The target is a DUF2442 domain-containing protein from Spirochaetia, and the binder is a nanobody, a single antibody domain that reaches its target mainly through three loops, CDR1, CDR2 and CDR3. Residues are numbered sequentially along each chain as shown. Structures and binding outcomes alike are computed here, not measured, and any of them may be mistaken.

Target sequence: MIQVIQVLPQDNYDVVIYFNNGVIKKYNVGHLVGKGVFKVLEDKKFYRENCTVLNHTLAWTLDGSYDPEHCIDLDPLVLYQEGVVIQDPLEVRA

Starting nanobody sequence: QVQLVESGGGLVQAEGSLRLSCLVSGDVPPLQLGGWYRQAPGKQREFVARIFALGFPSYADSVRGRFTISKDNSKKTLYLQMGSLQPEDTAVYYCRLVNFYNYWGQGTQVTVSS

In silico complex, binder last:
């Protein structure tokens, strides 16, 4: 079962996503911004600072509680299927 | 305001051990990726180890099996336990916290004598 274990939000609504099988992908959430429950992502401070892993996937805590029932989350299969494979940005030499 | 302060560096003989600490002050989100990097004179800063907010440590090949990264969230402290130290490990060691924001400490010198 594909699960997300770490996320790193980046500029321009790119998110680096670490999966439990060791694969690392980049996924852009910009196409969701401003739509329905994702309207809050228009606030770039919220996008940057509330980004986390909840429910084994990329999520944003709505109230800062990090309660898995009070978040916006994405389908980890969509992230895995549509994300672009990258190398670990933390281990790439300068 | 987030600040990272390294401690625990110093001079040690080859095959010795040191434990580096990185005290984090300020208000940081719970999902923090922590890491250690090092820079020897005349070289580029290189990756040593990282730990995800939920665990899952990873290490550079050159230190795997000798170094252990860990953290204590209640003390807001990131650690690097360094064992079997060699002269090649001589460097300034920097701790790092990363999310969207990228925080670095000021560094602590580790010198390994033969």
């Amino acid at each position: 079962m594909i699960q997300v274990i770490q996320v790193l939000p980046q500029d321009n609504y790119d998110v680096v996503i670490y999966f439990n099988n060791g694969v690392i992908k980049k996924y852009n959430v910009g196409h969701l911004v401003g739509k329905g429950v994702f309207k809050v992502l228009e606030d770039k401070k919220f996008y940057r600072e509330n980004c986390t892993v909840l429910n084994h996937t990329l999520a944003w805590t709505l109230d800062g509680s990090y309660d898995p029932e009070h978040c916006i989350d994405l389908d980890p299969l969509v992230l895995y299927q549509e994300g672009v494979v990258i190398q670990d940005p933390l281990e790439v030499r300068a | 305001q987030v600040q990272l302060v390294e401690s625990g560096g110093g001079l040690v003989q080859a095959e010795g051990s040191l434990r580096l600490s990185c005290l984090v002050s300020g208000d940081v989100p719970p999902l923090q990726l922590g890491g250690w990097y090092r820079q020897a004179p005349g070289k580029q800063r290189e990756f040593v180890a990282r730990i995800f907010a939920l665990g899952f440590p990873s290490y550079a090949d050159s230190v795997r099996g000798r170094f252990t990264i860990s953290k204590d969230n209640s003390k807001k402290t990131l650690y690097l336990q360094m064992g079997s130290l060699q002269p090649e490990d001589t460097a300034v060691y920097y701790c790092r916290l990363v999310n969207f924001y990228n925080y670095w400490g000021q560094g602590t010198q580790v010198t390994v004598s033969s």

The chemical problem is a mixed surface. The target offers greasy side chains, chiefly I5, L8 and L90, with the ring of Y18 close by. Around them lie charged groups: D11, R48 and E49 on one side, D88 and E91 on another. A binder has to cover the greasy part without burying a charge that lacks a partner. It can also use the exposed backbone of the strand around I5 and Q6, which can accept or donate hydrogen bonds whatever the side chains are.

The starting nanobody divides the work among its loops. CDR1 places P30 against the target's Y66, L31 against T52, and L33 against Q6, L8 and L90. CDR2 lays F52 over I5, Q6 and Y18. CDR3 sets F100 across P9, Q10, D11 and R48, with Y101 beside it at E49. Each step below changes the incumbent, the best design so far, and a replacement is kept only if the predicted binding improves.

### Step 1: P30F

Position 30 of the binder is in CDR1, where the compact proline rests against the target's Y66. The replacement, P30F, puts a large aromatic ring in its place.

Predicted target affinity versus the incumbent is far lower, so P30 stays. F30 still meets Y66, but the whole pose shifts. The binder's L31 leaves T52, L33 leaves L8, and S58 loses its hydrogen bond to E91, while R50 gains a salt bridge with E91. Since the contact with Y66 survives, the cost probably lies in the shift needed to house the bulky ring.

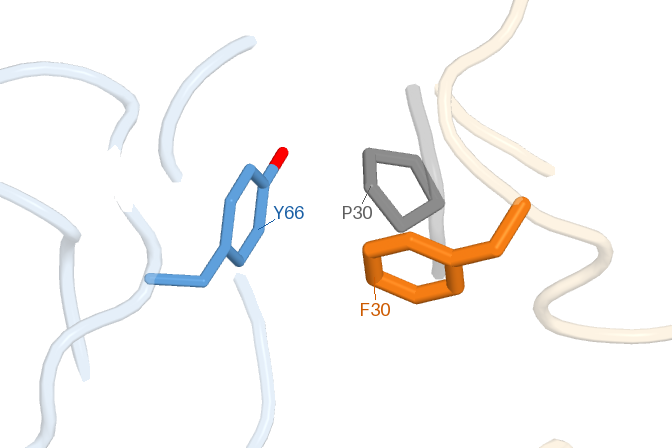
Close-up of P30F beside the target's Y66, with the old side chain in gray, the new one in orange and the target in blue. These views use one predicted model apiece and draw its polar contacts as dashes; the text follows the consensus of the predictions, so the two can differ.

### Step 2: F100D

F100 sits in CDR3 and spreads its ring over the target's P9, Q10, D11 and R48. F100D exchanges that ring for a short, negatively charged side chain.

A quick prediction for F100D: it seems to hurt binding, and severely. The incumbent is unchanged. D100 keeps only a hydrogen bond from its backbone to R48, and its charge now lies close to that of the target's E49. The likely reason is twofold: a broad greasy contact is gone, and like charges sit near each other.

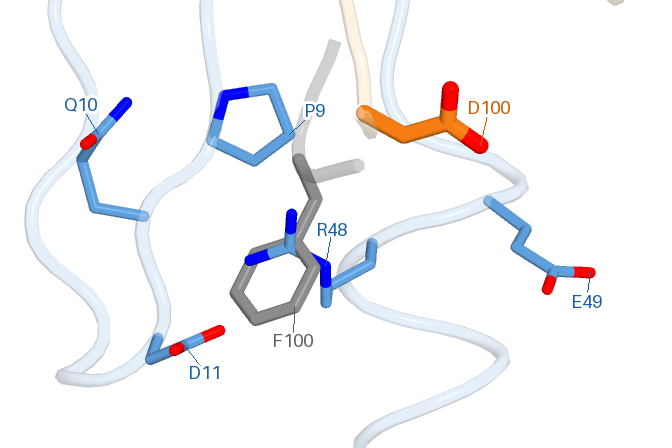
Close-up of F100D with the target's P9, Q10, D11, R48 and E49.

### Step 3: L31T + A53V + F100T

Three replacements come together. In CDR1, L31 packs against the target's T52. In CDR2, A53 uses its backbone to hydrogen-bond with Q6. In CDR3, F100 covers P9, Q10, D11 and R48, as before.

The binding call for the trio is a predicted loss, and a large one; none of the three is kept. T31 gains a backbone hydrogen bond to Q6 and touches T52 and Y66. V53 keeps its backbone bond and adds contacts with Q6 and the target's V53. T100, however, reaches only R48. The shrunken contact at position 100 is a plausible cause, since threonine is much smaller than phenylalanine, but the combination cannot prove it.

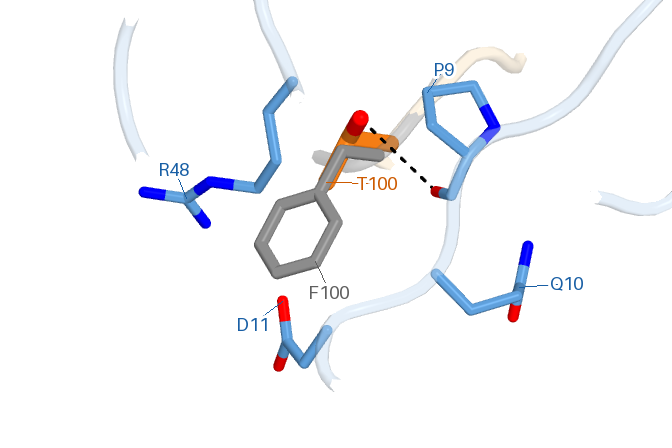
Close-up of F100T with the target's P9, Q10, D11 and R48.

### Step 4: F52L

F52 lies in CDR2, against the target's I5, Q6 and Y18. F52L keeps the side chain greasy but trades the flat ring for a smaller, branched one.

The predicted result for the F52L variant is stronger binding than the incumbent's, so L52 is carried forward. It touches the same three target residues. Nearby, the binder's L31 gains a backbone hydrogen bond to Q6, and L33 now reaches Y18. Leucine perhaps suits the space better, being greasy enough for I5 yet less bulky than phenylalanine.

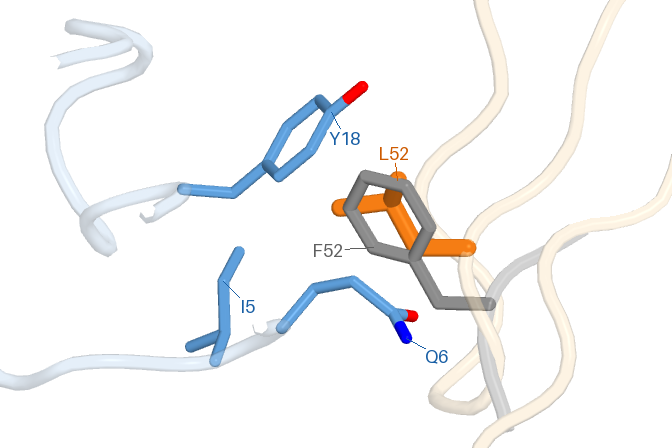
Close-up of F52L with the target's I5, Q6 and Y18.

### Step 5: L52S

The same position is tested again, now from leucine. L52 packs against the target's I5, Q6 and Y18; L52S substitutes a small, polar side chain.

Binding after L52S is predicted to be far worse than that of the incumbent, and L52 remains. S52 only grazes I5 and Q6 and no longer meets Y18, although the binder's R50 moves onto that ring. The likely reason is that serine is too small and too polar to cover a greasy patch.

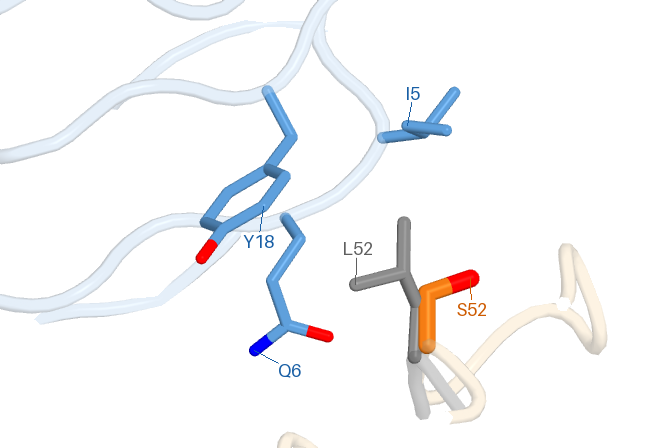
Close-up of L52S with the target's I5, Q6 and Y18.

### Step 6: Q32A

Q32, in CDR1, does little at the interface beyond a glancing touch on the target's Q6. Q32A cuts the side chain down to a single methyl group.

This one is flagged as probably tighter than the incumbent, by prediction, and A32 is carried forward. A32 itself has no steady contact with the target. The visible changes are in other binder residues: L31 now packs on Q6, and F47, a framework residue, on L90. The small side chain may simply leave these residues freer to settle, but the contacts do not establish the cause.

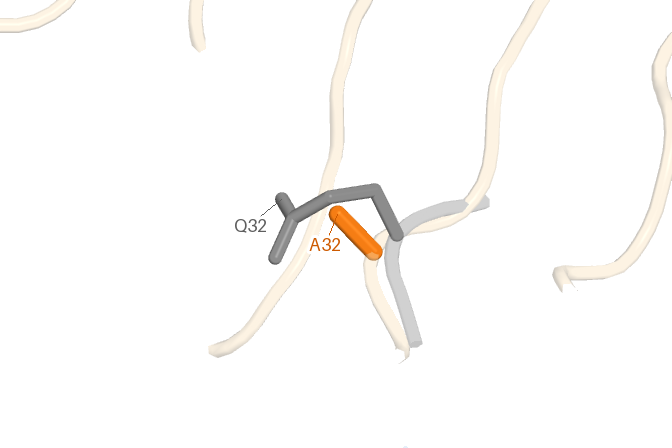
Close-up of Q32A, with no target residue near enough to be drawn.

### Step 7: R50E + A53S + R96Q

R50, in CDR2, forms a salt bridge with the target's D88 and packs on L90. A53 contributes its backbone hydrogen bond to Q6. R96, in CDR3, just brushes L90. The replacements are R50E, A53S and R96Q.

Predicted affinity for the target, compared with the incumbent, is far lower, and all three are dropped. S53 keeps the backbone bond and Q96 still brushes L90. E50, by contrast, places a negative charge close to the target's D88 and E91, and the binder's S58 loses its hydrogen bond to E91. Charge repulsion at position 50 is the likeliest reason, though the three were never separated.

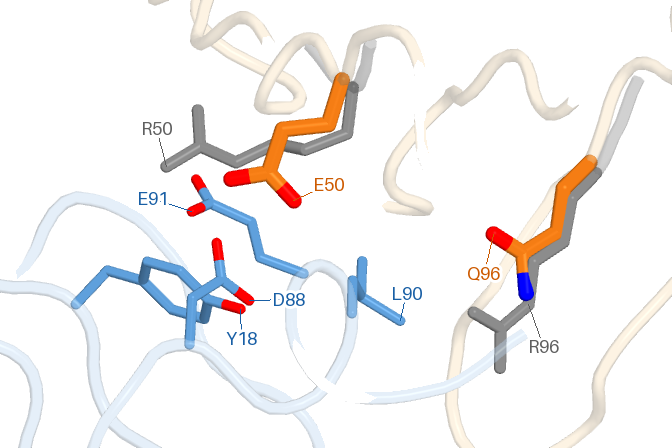
Close-up of R50E and R96Q with the target's Y18, D88, L90 and E91.

### Step 8: L54A

L54 is in CDR2, where it makes slight contact with the target's I5. L54A removes most of the side chain.

On a quick prediction, L54A seems binding-neutral, so the incumbent keeps L54. A54 has no steady contact with the target. That fits the outcome: a side chain that contributed so little could be trimmed at little cost.

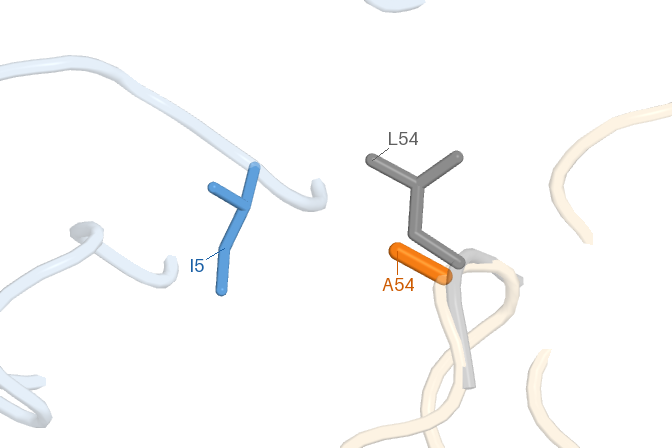
Close-up of L54A beside the target's I5.

### Step 9: L31R + L54A + F56I

L54A returns in company. L31, in CDR1, now packs on the target's Q6, T52 and V53 and hydrogen-bonds to Q6 through its backbone. F56, in CDR2, packs on I5. L31R brings in a long, positively charged side chain, and F56I a smaller greasy one.

The binding call for this trio is a predicted gain, and all three replacements are carried forward. R31 keeps the backbone bond to Q6, still packs on V53, and adds a hydrogen bond from its side chain to the backbone of I5. I56 merely skims I5. Since L54A alone was neutral, the gain more likely comes from L31R, F56I or the set acting together. The new hydrogen bond makes R31 a reasonable candidate, not a proven one.

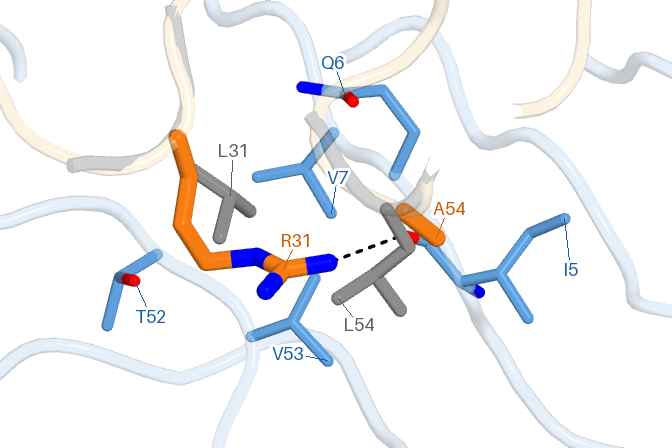
Close-up of L31R and L54A with the target's I5, Q6, V7, T52 and V53.

### Step 10: P30R + L52F + N102D

P30 still rests on the target's Y66, and L52 on I5, Q6 and Y18. N102, in CDR3, has no steady contact. The replacements are P30R, L52F and N102D.

The predicted result for this variant is weaker binding than the incumbent's, by a plain margin, and none is kept. R30 packs on Y66 and its side chain hydrogen-bonds to the backbone of S65. F52 touches the same three residues as L52, and D102 touches nothing. Elsewhere, the binder's R31 and Y37 lose their hydrogen bonds to the backbones of I5 and L90, and L33 leaves Y18. Restoring the bulkier ring at position 52 may be to blame, as step 4 would suggest, but the three changes are not separated here.

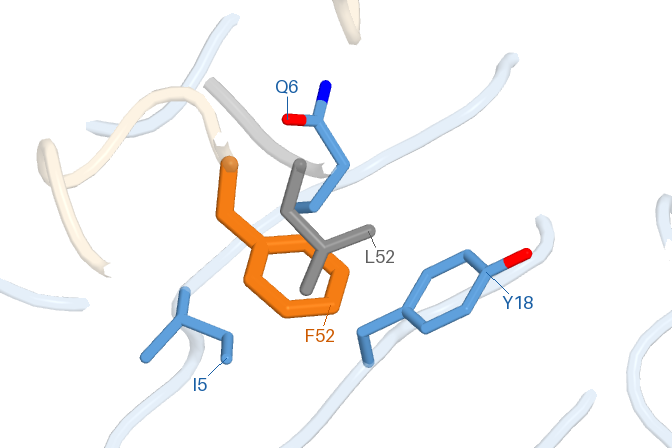
Close-up of L52F with the target's I5, Q6 and Y18.

### Step 11: P30V + R31G + R50V

This trio alters P30 at the target's Y66, R31 with its hydrogen bonds to I5 and Q6 and its packing on V53, and R50 with its salt bridge to D88 and its packing on L90. The replacements are P30V, R31G and R50V.

Binding after the three replacements is predicted to be far worse than that of the incumbent, which stands. The model settles on no reliable arrangement of the complex, so there are no new contacts to read. One plausible reason is that glycine and valine cannot replace what the two arginine side chains supply, a hydrogen bond and a positive charge.

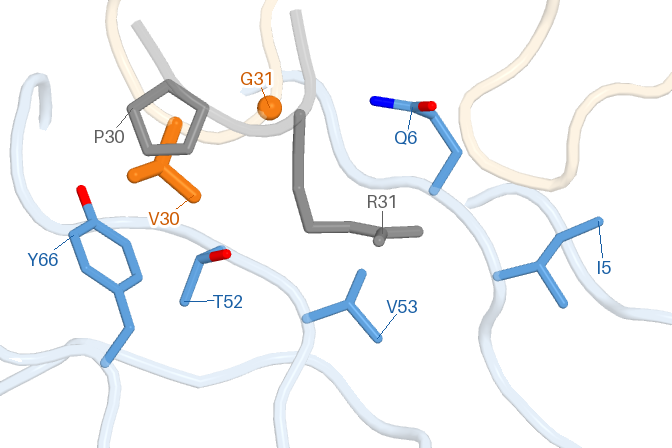
Close-up of P30V and R31G laid onto the earlier design's pose, with the target's I5, Q6, T52, V53 and Y66.

### Step 12: L33I + L52F + F100Y

L33, in CDR1, packs on the target's Q6, Y18 and L90. L52 and F100 hold their places on I5, Q6 and Y18 and on P9, Q10, D11 and R48. The replacements L33I, L52F and F100Y all keep a greasy or aromatic character.

The trio is predicted to be probably indistinguishable from the incumbent, and it is not adopted. Y100 covers the same four target residues and adds hydrogen bonds to D11 and R48. F52 keeps its contacts, but I33 loses Y18, and R31 loses its bond to the backbone of I5. Gains and losses may cancel; the tyrosine's polar hydroxyl suits the charged residues around it.

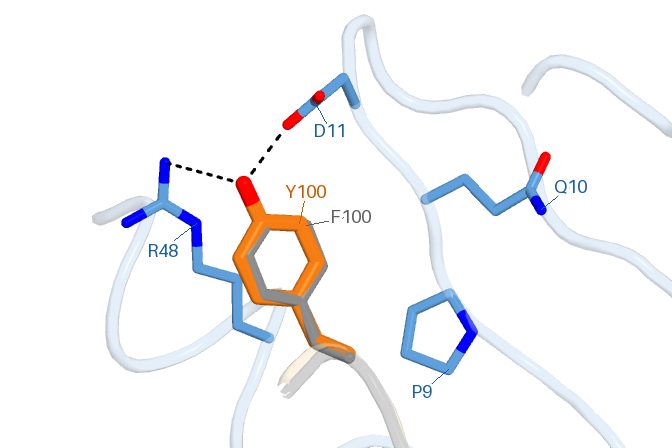
Close-up of F100Y with the target's P9, Q10, D11 and R48.

### Step 13: P30R

P30R, seen in step 10 among other changes, now stands alone. The proline it replaces packs on the target's Y66.

Predicted affinity for the target is similar to the incumbent's, so P30 stays. R30 also packs on Y66. The binder's Y101 gains a hydrogen bond to R48 and L33 a contact with L8, while Q44 loses its bond to R93 and F47 its contact with L90. A long, flexible arginine can apparently pack on the tyrosine without penalty. The predicted weakening in step 10 therefore probably came from L52F, N102D or the combination.

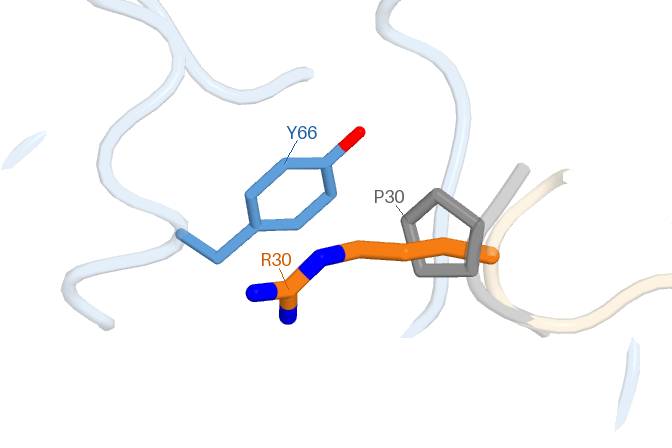
Close-up of P30R beside the target's Y66.

### Step 14: R31I + S58L + V98L

R31 hydrogen-bonds to the target's I5 and Q6 and packs on V53. S58, in CDR2, hydrogen-bonds to E91. V98, in CDR3, packs on L8 and L90. All three become greasy side chains of similar size: R31I, S58L and V98L.

The quick prediction is that this trio seems to hurt binding, by a large margin, and the incumbent is unchanged. No dependable pose emerges. Isoleucine and leucine cannot form the side-chain hydrogen bonds that R31 and S58 made, which may explain part of the loss; how much V98L adds is unknown.

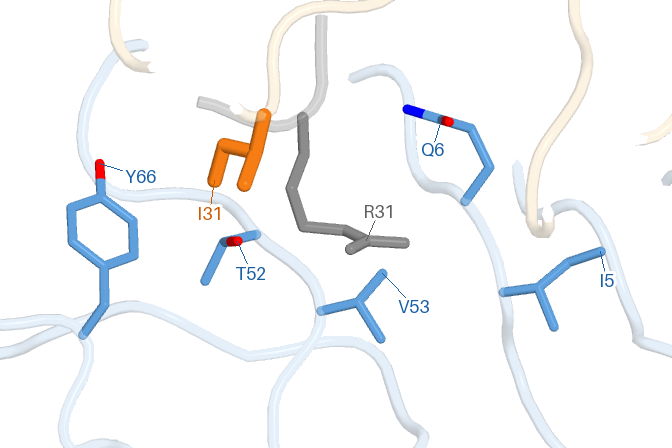
Close-up of R31I laid onto the earlier design's pose, with the target's I5, Q6, T52, V53 and Y66.

### Step 15: R96M + F100I + Y101R

All three positions are in CDR3. R96 brushes the target's L90, F100 covers P9, Q10, D11 and R48, and Y101 packs on E49 and hydrogen-bonds to it. The replacements are R96M, F100I and Y101R.

The binding call is a predicted loss, again large, and nothing is kept. M96 still brushes L90. I100 touches R48 and E49 but gives up P9, Q10 and D11, and R101 finds no steady contact at all, despite a charge opposite to that of E49. The likely reason is the loss of aromatic surface at positions 100 and 101, with the share of each unresolved.

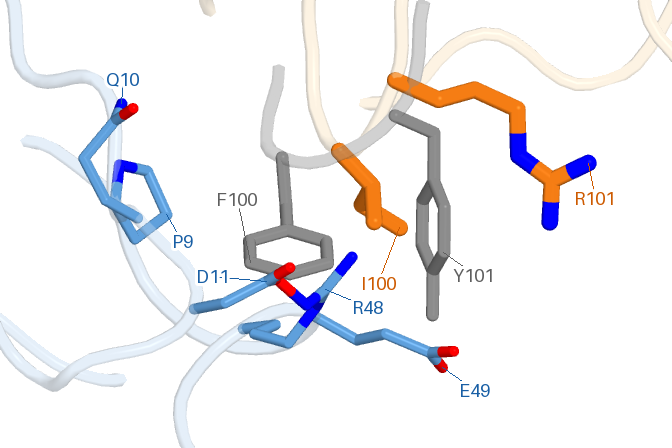
Close-up of F100I and Y101R with the target's P9, Q10, D11, R48 and E49.

### Step 16: R31W + L33Q + V98M

R31 has its hydrogen bonds to the target's I5 and Q6, L33 packs on Q6, Y18 and L90, and V98 on L8 and L90. The replacements are R31W, L33Q and V98M.

The predicted result is far weaker binding than the incumbent's, and the incumbent is retained. Once more the model finds no trustworthy pose. Glutamine at position 33 would set a polar group among greasy neighbors, a plausible source of trouble, but the trio does not isolate it.

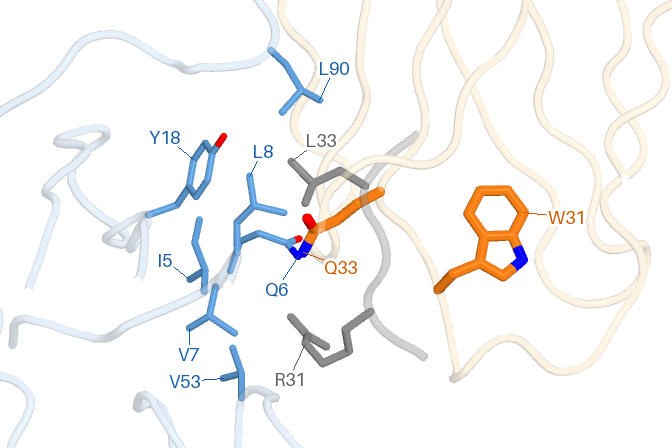
Close-up of R31W and L33Q laid onto the earlier design's pose, with the target's I5, Q6, V7, L8, Y18, V53 and L90.

### Step 17: L52A

L52 packs on the target's I5, Q6 and Y18. L52A keeps the position nonpolar but makes it much smaller.

Binding after L52A is predicted to be far worse than the incumbent's, so L52 stays. A52 only skims I5 and Q6. The binder's R50 turns from L90 to Y18, F47 leaves L90, and R31 loses its bond to the backbone of I5. Alanine is nonpolar, so size is the likely shortfall: it is too small to fill the space.

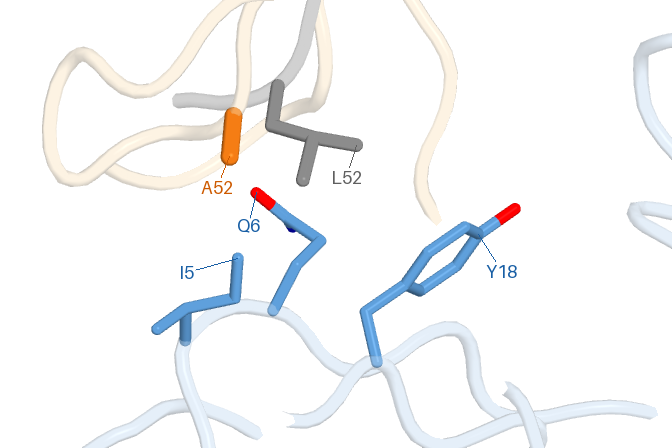
Close-up of L52A with the target's I5, Q6 and Y18.

### The final design and its lessons

The best design is the incumbent from step 9. It carries L31R, Q32A, F52L, L54A and F56I, and its predicted binding is far better than that of the starting nanobody.

Final nanobody sequence: QVQLVESGGGLVQAEGSLRLSCLVSGDVPPRALGGWYRQAPGKQREFVARILAAGIPSYADSVRGRFTISKDNSKKTLYLQMGSLQPEDTAVYYCRLVNFYNYWGQGTQVTVSS

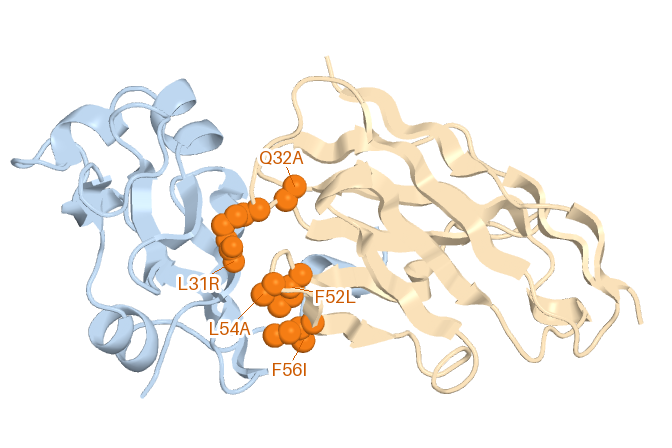
The whole final complex, with the target in pale blue, the binder in pale orange and the side chains that differ from the start as orange spheres.

The clearest lesson concerns position 52. Over the target's I5, Q6 and Y18 the predictions favor a sizeable greasy side chain. Leucine surpasses phenylalanine in the one direct comparison, though a group that restored the phenylalanine held level, while serine and alanine, each tested alone, cost a great deal. At position 100, over P9, Q10, D11 and R48, they favor an aromatic ring. Aspartate alone is a large loss, threonine and isoleucine appear only in failing groups, and tyrosine appears in a group that holds level.

Charge matters at the edges. An arginine at position 50 suits D88 and E91, and the groups that replaced it with glutamate or valine fared far worse. Arginine at position 31 can reach the backbone of I5; it arrived with a gain, and every group that removed it failed, though it was never tested alone. Position 30 accepts proline or arginine against Y66, but not phenylalanine.

Other positions can stay small: alanine is favored at 32 and tolerated at 54. L33, S58, V98 and Y101 make sensible contacts, but their changes came only in groups, so their individual worth is unsettled. Overall, the predictions favor a snug greasy center, an aromatic CDR3 and positive charge facing the target's acids. They advise against negative charge near E49, D88 or E91, and against undersized side chains over I5 and Y18.